Researcher: The target is a DNA-binding transcriptional regulator of the MarR family, and the binder covers a mostly helical surface edged by loops. The target sequence is MKHRLVYLLNVGHRRLQRWSQARAARGGVTAAQSGLLFFLGTHDGALMSEAAAALDLGAPGMSGLADRTERAGLIERRADENDGRASRLWLTDAGRSARQRAKAGMTDLNARLTEGFTEAEIDVVARWLTSLQTRFPVAGDEGDGGDGGDERDERDD

The starting design, a 67-residue minibinder, is SKLEKELEKAKKAYDKVALKFDKQIADFEKKDKNLEDDDKFYVTVFTAMDKLQKLEKKIEKLEKELQ

Predicted complex (target, then binder):
């Protein structure tokens, strides 16, 4: 076989994982924080409940995310004018800058992943990688109909 | 056996989340090529990354505990 696909997939994944870890260790914002910053980019002043729904988080997870993001100086919490027990989330200037850096980081990652290949070639790779999700069934997959249980995120780090 | 059940549950949750987000991202890709300007696309991608990363960590921890 001209292409050692299992070996190449494992090595490539491991290299990308190590690269991502090194980047996070340099003090970047987390994926959860980035998701919140992007949501607020078009929904500034949104209720915490609205942000939780958009990020598919439970109330404890959303509360923890908001706490960490506010401590980082990226958002501010303010009481809602019409219901003083509800909180609204607002981007700071640092939050807007962090959102722009997160967007640039995704653009850079995509450029690294696709460098040297045509769009048609990348489409083939994407189709192949997607197909792997259904080629290697494990016990229980076919009996569950897609309901993976009701696992809840209680906290975001 | 309890840890083994927990590990299998986490693996199934990972696969369910991955399939869900792959479908959502495919739906975005059927639209115009302006995905890089679509904030909802970025929210979806970062939410997927967060959930999958947390599940990967949980699976890794459980695998080490079973050794």
């Amino acid at each position: 076989m001209k292409h050692r696909l299992v070996y190449l997939l494992n090595v490539g994944h491991r290299r990308l994982q190590r690269w991502s870890q090194a980047r996070a260790a340099r003090g970047g914002v987390t994926a959860a924080q980035s998701g919140l910053l992007f949501f607020l980019g078009t929904h500034d002043g949104a209720l915490m409940s609205e942000a939780a729904a958009a990020l598919d988080l439970g109330a404890p997870g959303m509360s923890g995310l908001a706490d960490r993001t506010e401590r980082a100086g990226l958002i501010e919490r303010r009481a809602d004018e019409n219901d003083g027990r509800a909180s609204r989330l607002w981007l700071t200037d640092a939050g807007r800058s962090a959102r722009q850096r997160a967007k640039a980081g995704m653009t850079d990652l995509n450029a690294r992943l696709t460098e040297g290949f045509t769009e048609a070639e990348i489409d083939v790779v994407a189709r192949w990688l997607t197909s792997l999700q259904t080629r290697f069934p494990v016990a229980g997959d076919e009996g569950d109909g897609g309901d993976g249980g009701d696992e809840r995120d209680e906290r975001d780090d | 056996s309890k840890l083994e059940k927990e590990l299998e549950k986490a693996k199934k949750a990972y696969d369910k989340v991955a399939l869900k987000f792959d479908k959502q991202i495919a739906d975005f890709e059927k639209k115009d090529k302006n995905l890089e300007d679509d904030d909802k696309f970025y929210v979806t991608v970062f939410t997927a990354m967060d959930k999958l990363q947390k599940l990967e960590k949980k699976i890794e921890k459980l695998e080490k505990e079973l050794q």

How do they meet?

Modeller: The binder's second helix lies across the target's Ala31, Phe38, Leu55 and Met106. Its first helix runs near the acidic tail, and its connecting loop reaches the target's Lys103. All the structures and binding effects here come from computation, not measurement.

Researcher: The binder's loop residue Asp37 forms a salt bridge with that Lys103. What does D37Y do?

Modeller: The mutant is less likely to bind, by the model. Tyr37 only grazes the lysine, and the binder's Glu36 loses its backbone hydrogen bond to it. The binder's Asp39 gains contact with the target's Phe38, but that apparently cannot replace the polar links.

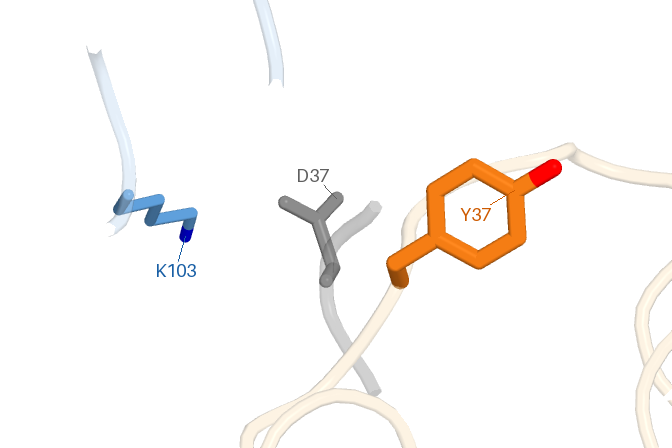
D37Y beside the target's Lys103, with the old side chain gray, the new one orange and target residues blue. These views use one predicted model apiece and draw its polar contacts as dashes; only those that persist from model to model count as bonds in the text.

Researcher: The binder's Lys58, in the second helix, has no lasting contact with the target. How does K58E fare?

Modeller: It comes out level in the prediction. Glu58 finds no partner either, so the charge reversal probably goes unfelt. The starting design remains the incumbent, the best so far.

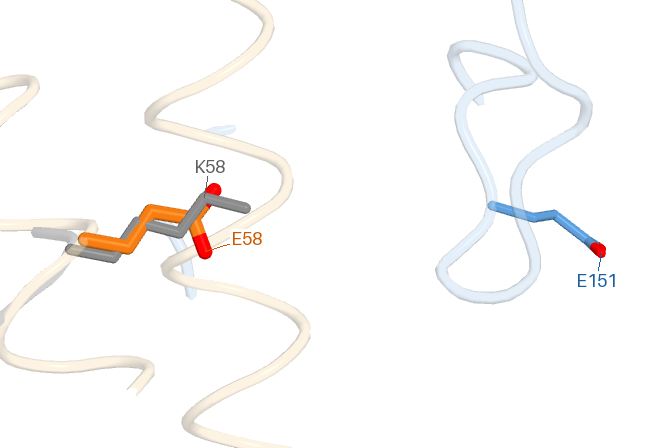
K58E with the target's Glu151.

Researcher: And A13S, at a first-helix alanine that makes no steady target contact?

Modeller: The model sees little difference. Serine adds a hydroxyl, but it too stays off the interface.

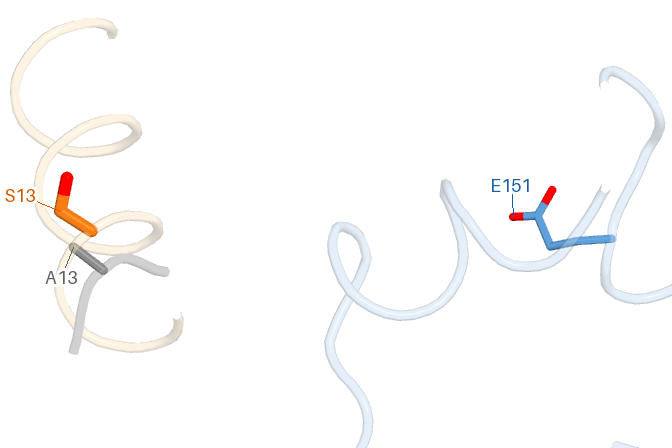
A13S with the target's Glu151.

Researcher: Take D22Y+D37R+K51D. The binder's Asp22 brushes the target's Thr130 and Gln133, and Asp37 pairs with Lys103. Its Lys51 rests on the target's Asp56, hydrogen-bonds to that backbone, and forms salt bridges with Asp56 and Asp153.

Modeller: This mutant comes out behind in the prediction. Tyr22 packs against Thr130 and Gln133, but Arg37 hardly reaches Lys103 and Asp51 holds nothing. The binder's Lys20, Phe46 and Thr47 also lose contacts with the target's Asp56, Gly35 and Leu55, respectively. Turning attractive charge pairs into like charges is a plausible cause, though no single substitution can be blamed.

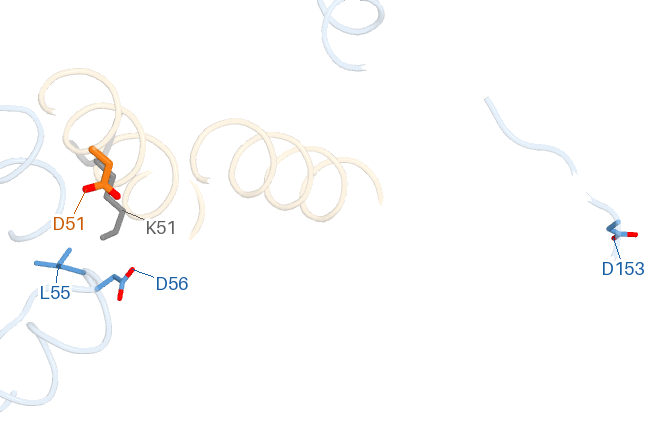
K51D with the target's Leu55, Asp56 and Asp153.

Researcher: What about E36D+F46Q+K54R? The binder's Glu36 makes the backbone hydrogen bond to Lys103, and its Lys54 skims the target's Asp156. Its Phe46, in the second helix, sits against the target's Ala31, Ser34, Gly35, Phe38 and Met106.

Modeller: By the model, it is far less likely to bind, and no reliable bound arrangement emerges. Losing the aromatic ring is the chemical suspect, but this mutant cannot separate the substitutions.

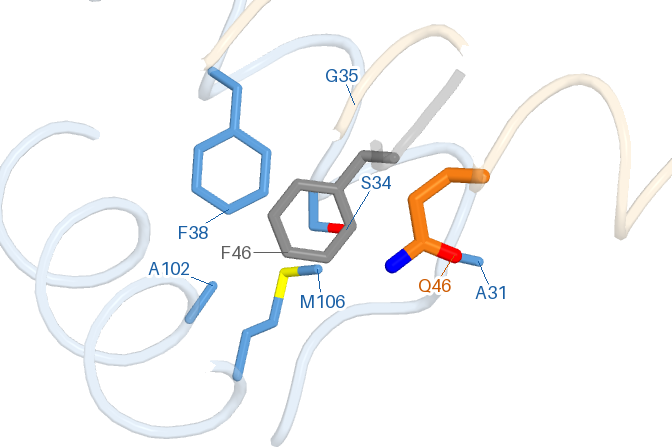
F46Q with the target's Ala31, Ser34, Gly35, Phe38, Ala102 and Met106.

Researcher: Glu29, in the binder's first helix, has no regular target partner. Does E29L matter?

Modeller: Predicted binding is essentially unchanged. Leu29 has no steady contact either, so its hydrophobic side chain presumably has no target surface to cover.

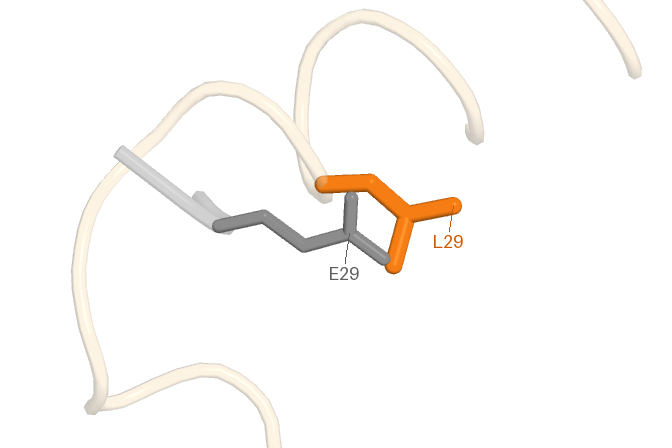
E29L, with no target residue near enough to draw.

Researcher: What happens with F46Q alone, replacing the ring that lies between the target's Ala31, Phe38 and Met106?

Modeller: It falls far behind in the prediction, again without a trustworthy pose. This substitution is therefore enough to account for the earlier triple mutant's result. The small Ala31 and Gly35 likely leave room for a broad, nonpolar ring, and a flexible, polar glutamine fills that space poorly.

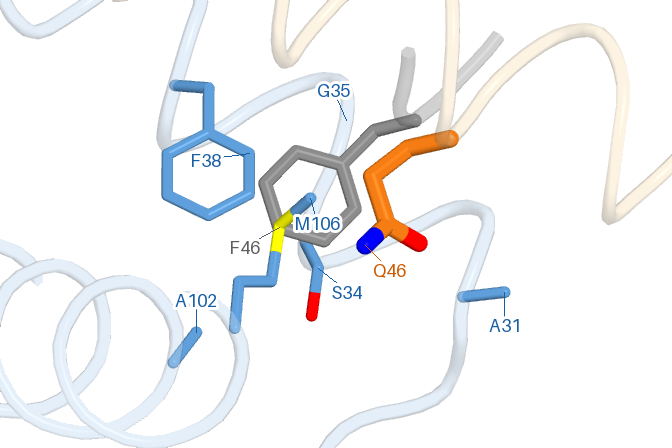
F46Q alone, amid the target's Ala31, Ser34, Gly35, Phe38 and Met106.

Researcher: Back at the binder's Lys58, which has no steady partner, what does K58R give?

Modeller: The mutant is about as likely to bind as the incumbent, by the model. Arginine stays unengaged, just as lysine and glutamate do.

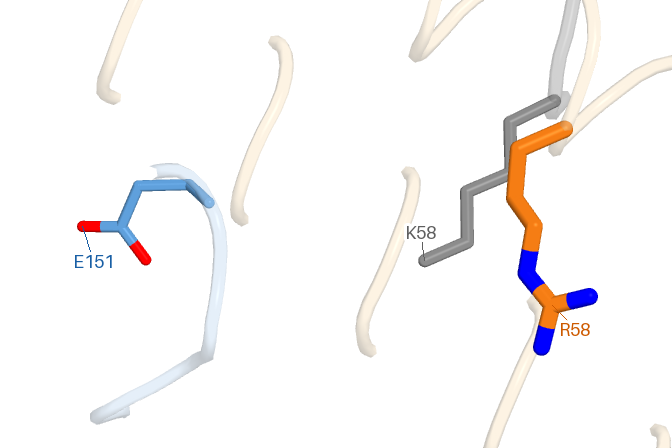
K58R with the target's Glu151.

Researcher: Consider Y42L+D50H+K58L, all in the second helix. The binder's Tyr42 lies against the target's Phe38, Lys103 and Met106, its Asp50 against Ala31 and Ala32, and its Lys58 is free.

Modeller: The prediction puts this one behind. Leu42 misses Met106, His50 misses Ala31, and Leu58 remains free. The binder's Phe46 loses Gly35, while Glu36 and Asp37 give up their bonds to Lys103. New links form, from Glu36 to the target's Asn110 and from the binder's Asp39 to Lys103. Looser central packing may outweigh them, but the substitutions' shares are unknown.

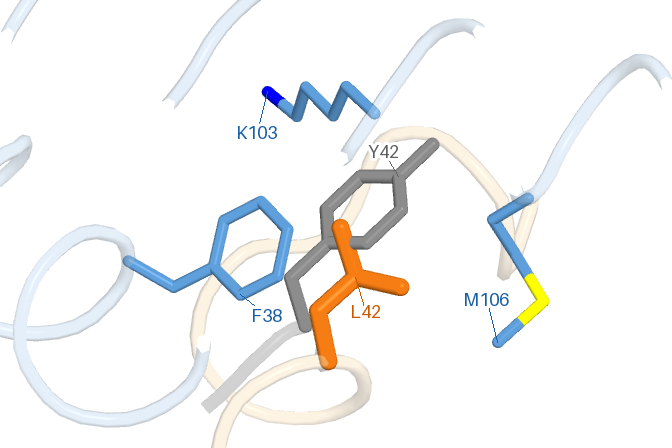
Y42L with the target's Phe38, Lys103 and Met106.

Researcher: The binder's Ala18, in the first helix, makes no lasting target contact. How about A18S?

Modeller: The model rates it less likely to bind. Ser18 makes no steady contact either, yet the binder shifts on the target. The contacts do not explain the loss.

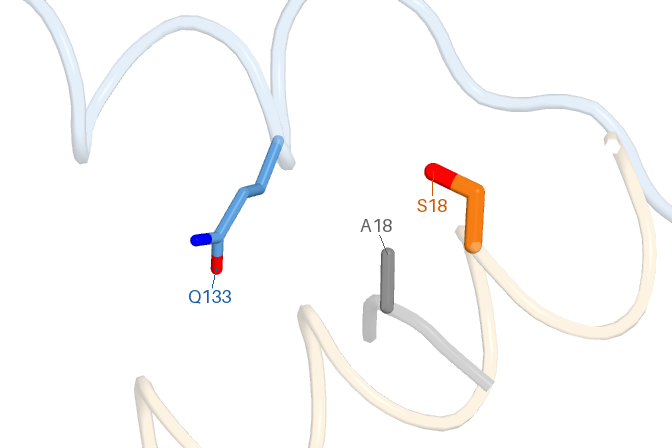
A18S with the target's Gln133.

Researcher: Further along that helix, Asp22 lightly touches the target's Thr130 and Gln133. What does D22S do?

Modeller: It comes out ahead in the prediction and becomes the incumbent. Ser22 hydrogen-bonds to Gln133, and the binder's Leu19 gains a backbone hydrogen bond to the same residue. A small, neutral hydroxyl probably lets the glutamine settle against the helix more easily than a carboxylate does.

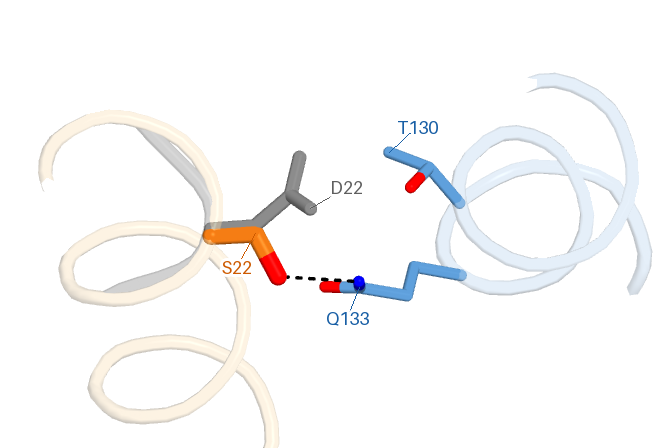
D22S with the target's Thr130 and Gln133.

Researcher: On that new background, what of Y42E? The binder's tyrosine contacts the target's Phe38, Lys103 and Met106.

Modeller: This mutant is much less likely to bind, by the model, which cannot place it with confidence. Glutamate might in principle pair with Lys103, but it removes the ring and brings charge beside Phe38 and Met106. That patch seems to need nonpolar cover.

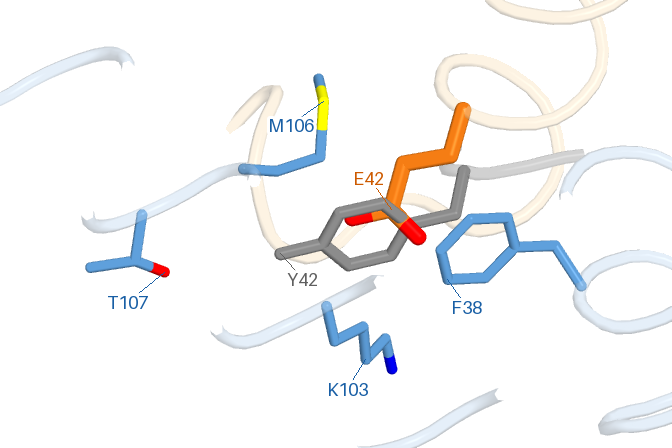
Y42E with the target's Phe38, Lys103, Met106 and Thr107.

Researcher: In the incumbent, the binder's Lys16 just brushes Gly149 in the target's tail. What follows from K16E?

Modeller: The two designs are roughly tied in the prediction. Glu16 has no steady contact, and the pose moves. The glycine-rich tail is probably flexible enough to avoid the new negative charge.

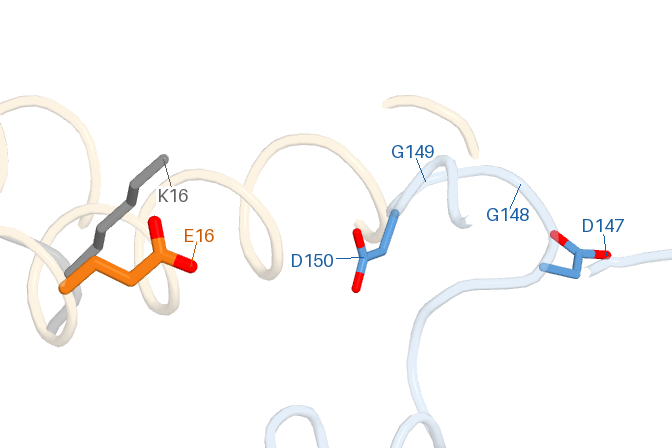
K16E with the target's Asp147, Gly148, Gly149 and Asp150.

Researcher: How does L19E+E36V+F46N compare? The binder's Leu19 and Glu36 make backbone hydrogen bonds to the target's Gln133 and Lys103, respectively, and Phe46 occupies the patch around Gly35 and Phe38.

Modeller: It lands far behind in the prediction, with no dependable pose. Asparagine is a polar amide like glutamine, so the result fits what F46Q shows, although the other substitutions may contribute.

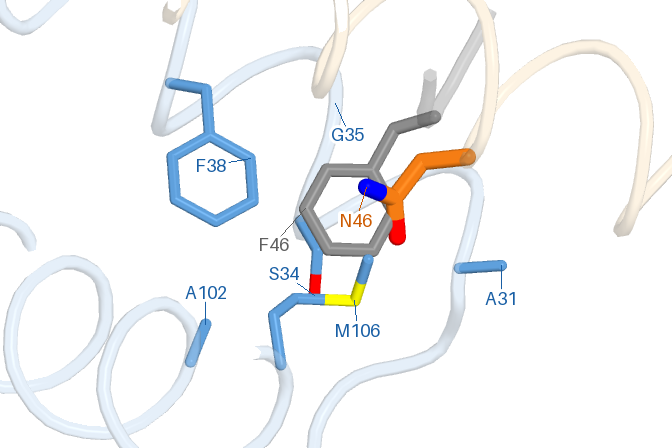
F46N with the target's Ala31, Ser34, Gly35, Phe38 and Met106.

Researcher: Lys12, in the binder's first helix, has a salt bridge to the target's Asp144. And with K12Y?

Modeller: The modelled chance of binding hardly moves. Tyr12 loses the bridge and gains no steady replacement, which suggests that this pairing with the tail is worth little.

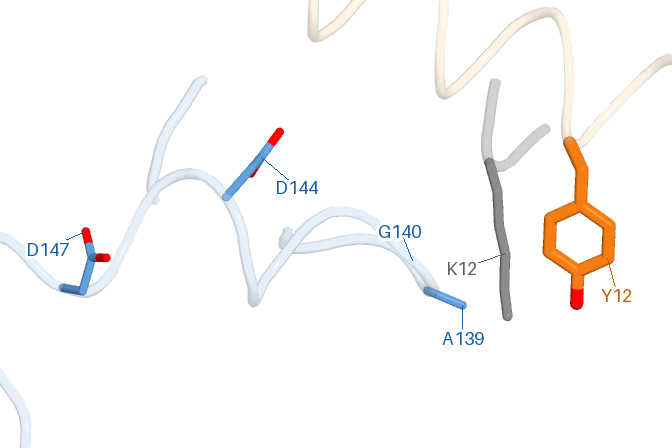
K12Y with the target's Ala139, Gly140, Asp144 and Asp147.

Researcher: Take K11Q+D37N+K40D. The binder's Lys11 and Lys40, one in each helix, have no steady target contacts, while Asp37 has its salt bridge to the target's Lys103.

Modeller: The mutant is more likely to bind, by the model, and all three substitutions join D22S in the incumbent. Asn37 hydrogen-bonds to Lys103, while Gln11 and Asp40 stay off the interface. Asparagine keeps aspartate's size and a polar link, which may be why it is accommodated where tyrosine fares poorly. The gain belongs to the set, though, and the contacts do not reveal its source.

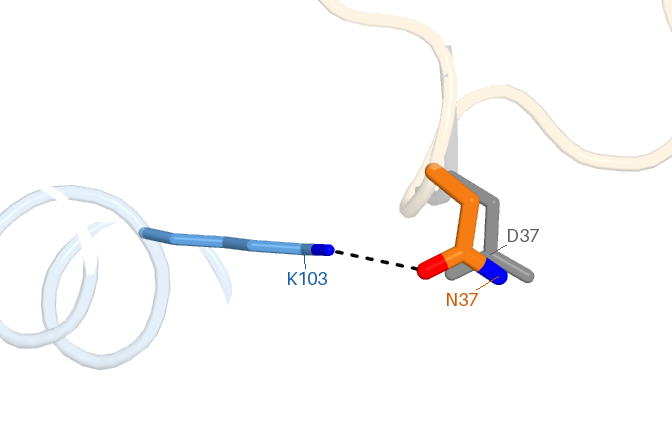
D37N with the target's Lys103.

Researcher: What about A18T+N37Y+Y42I? The binder's Ala18 now grazes the target's Gln133, Asn37 hydrogen-bonds to Lys103, and Tyr42 covers Phe38, Lys103 and Met106.

Modeller: That combination comes out behind the incumbent in the prediction. Thr18 still only grazes Gln133, Tyr37 leans on Lys103 without the hydrogen bond, and Ile42 keeps Phe38 and Met106 but loses Lys103. The binder's Asp39 gains a salt bridge to that lysine. Each of these positions has been changed in an earlier setback, so any could contribute.

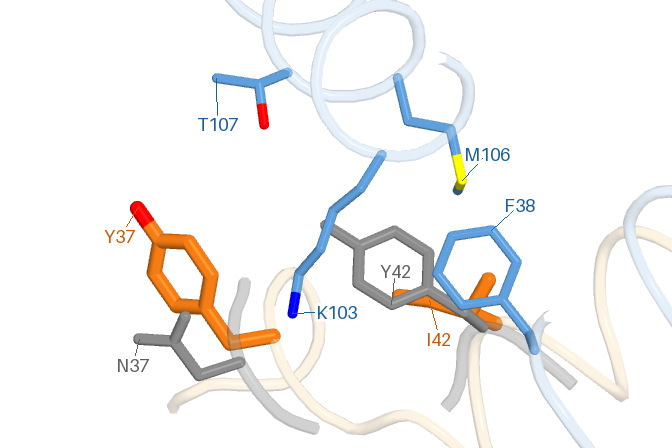
Y42I and N37Y with the target's Phe38, Lys103, Met106 and Thr107.

Researcher: The binder's Asp50 rests on the target's Ala31 and Ala32. Where does D50A land?

Modeller: It is about even in the prediction, so Asp50 stays. Ala50 touches the same alanines, suggesting that the carboxylate is dispensable. The binder's Asp15 also no longer sits near the like-charged Asp141 of the target, with no evident benefit.

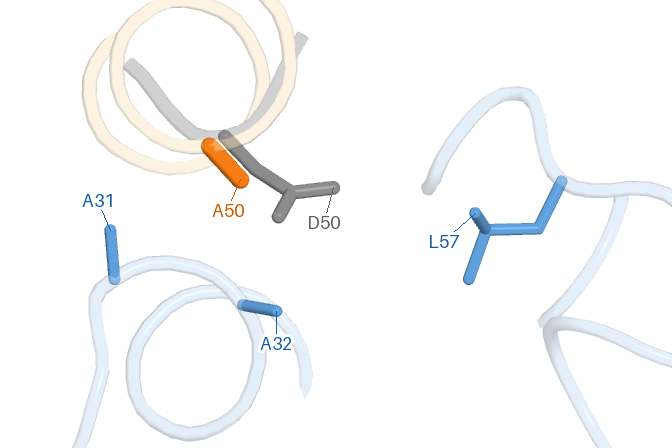
D50A with the target's Ala31, Ala32 and Leu57.

Researcher: Glu8, early in the binder's first helix, makes glancing contact with the target's Ala139 and Gly140. What does E8P do?

Modeller: By the model, it is neither more nor less likely to bind. Pro8 has no steady target contact. Proline usually disrupts helices, but this position may be too peripheral for that to affect the interface.

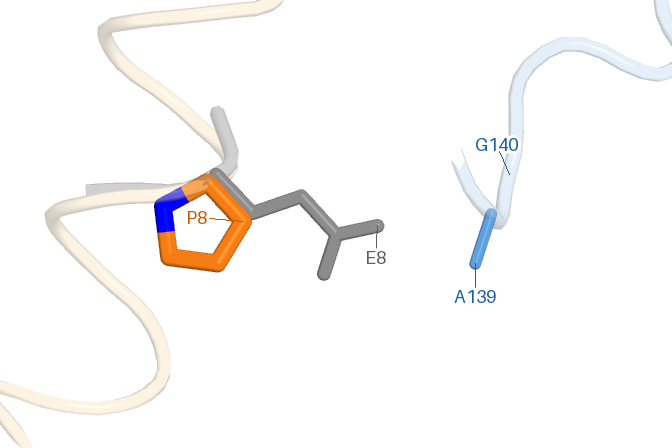
E8P with the target's Ala139 and Gly140.

Researcher: Which design is best overall?

Modeller: The one carrying K11Q+D22S+D37N+K40D. It comes out far ahead of the start in the prediction, with a confidently modelled interface. Its sequence is SKLEKELEKAQKAYDKVALKFSKQIADFEKKDKNLENDDDFYVTVFTAMDKLQKLEKKIEKLEKELQ

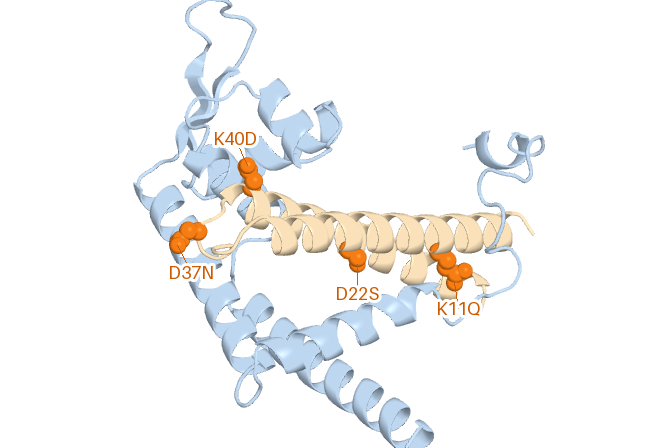
The final complex, with the target pale blue, the binder pale orange and side chains that differ from the start as orange spheres.

Researcher: So what does this target want from a binder?

Modeller: The predictions favor an aromatic centre, with the binder's Phe46 over the target's Ala31, Gly35, Phe38 and Met106, and Tyr42 spanning Phe38, Lys103 and Met106. The binder's Val43, Thr47 and Met49 extend that packing, though they are untested, and position 50 accepts aspartate or alanine.

Around that centre, they favor compact polar side chains: serine at binder position 22 for the target's Gln133, and asparagine or aspartate at 37 for Lys103. The binder's Lys51 pairs with the target's Asp56, and its Asp39 with Arg99, though neither is tested alone. Binder positions 8, 12, 13, 16, 29 and 58 tolerate the single substitutions tried.

The predictions argue most strongly against replacing the binder's Phe46 with a polar amide or its Tyr42 with an acid. They also disfavor tyrosine at 37 and serine at 18 and, less certainly, an aliphatic side chain at 42 or reversed charges at 37 and 51.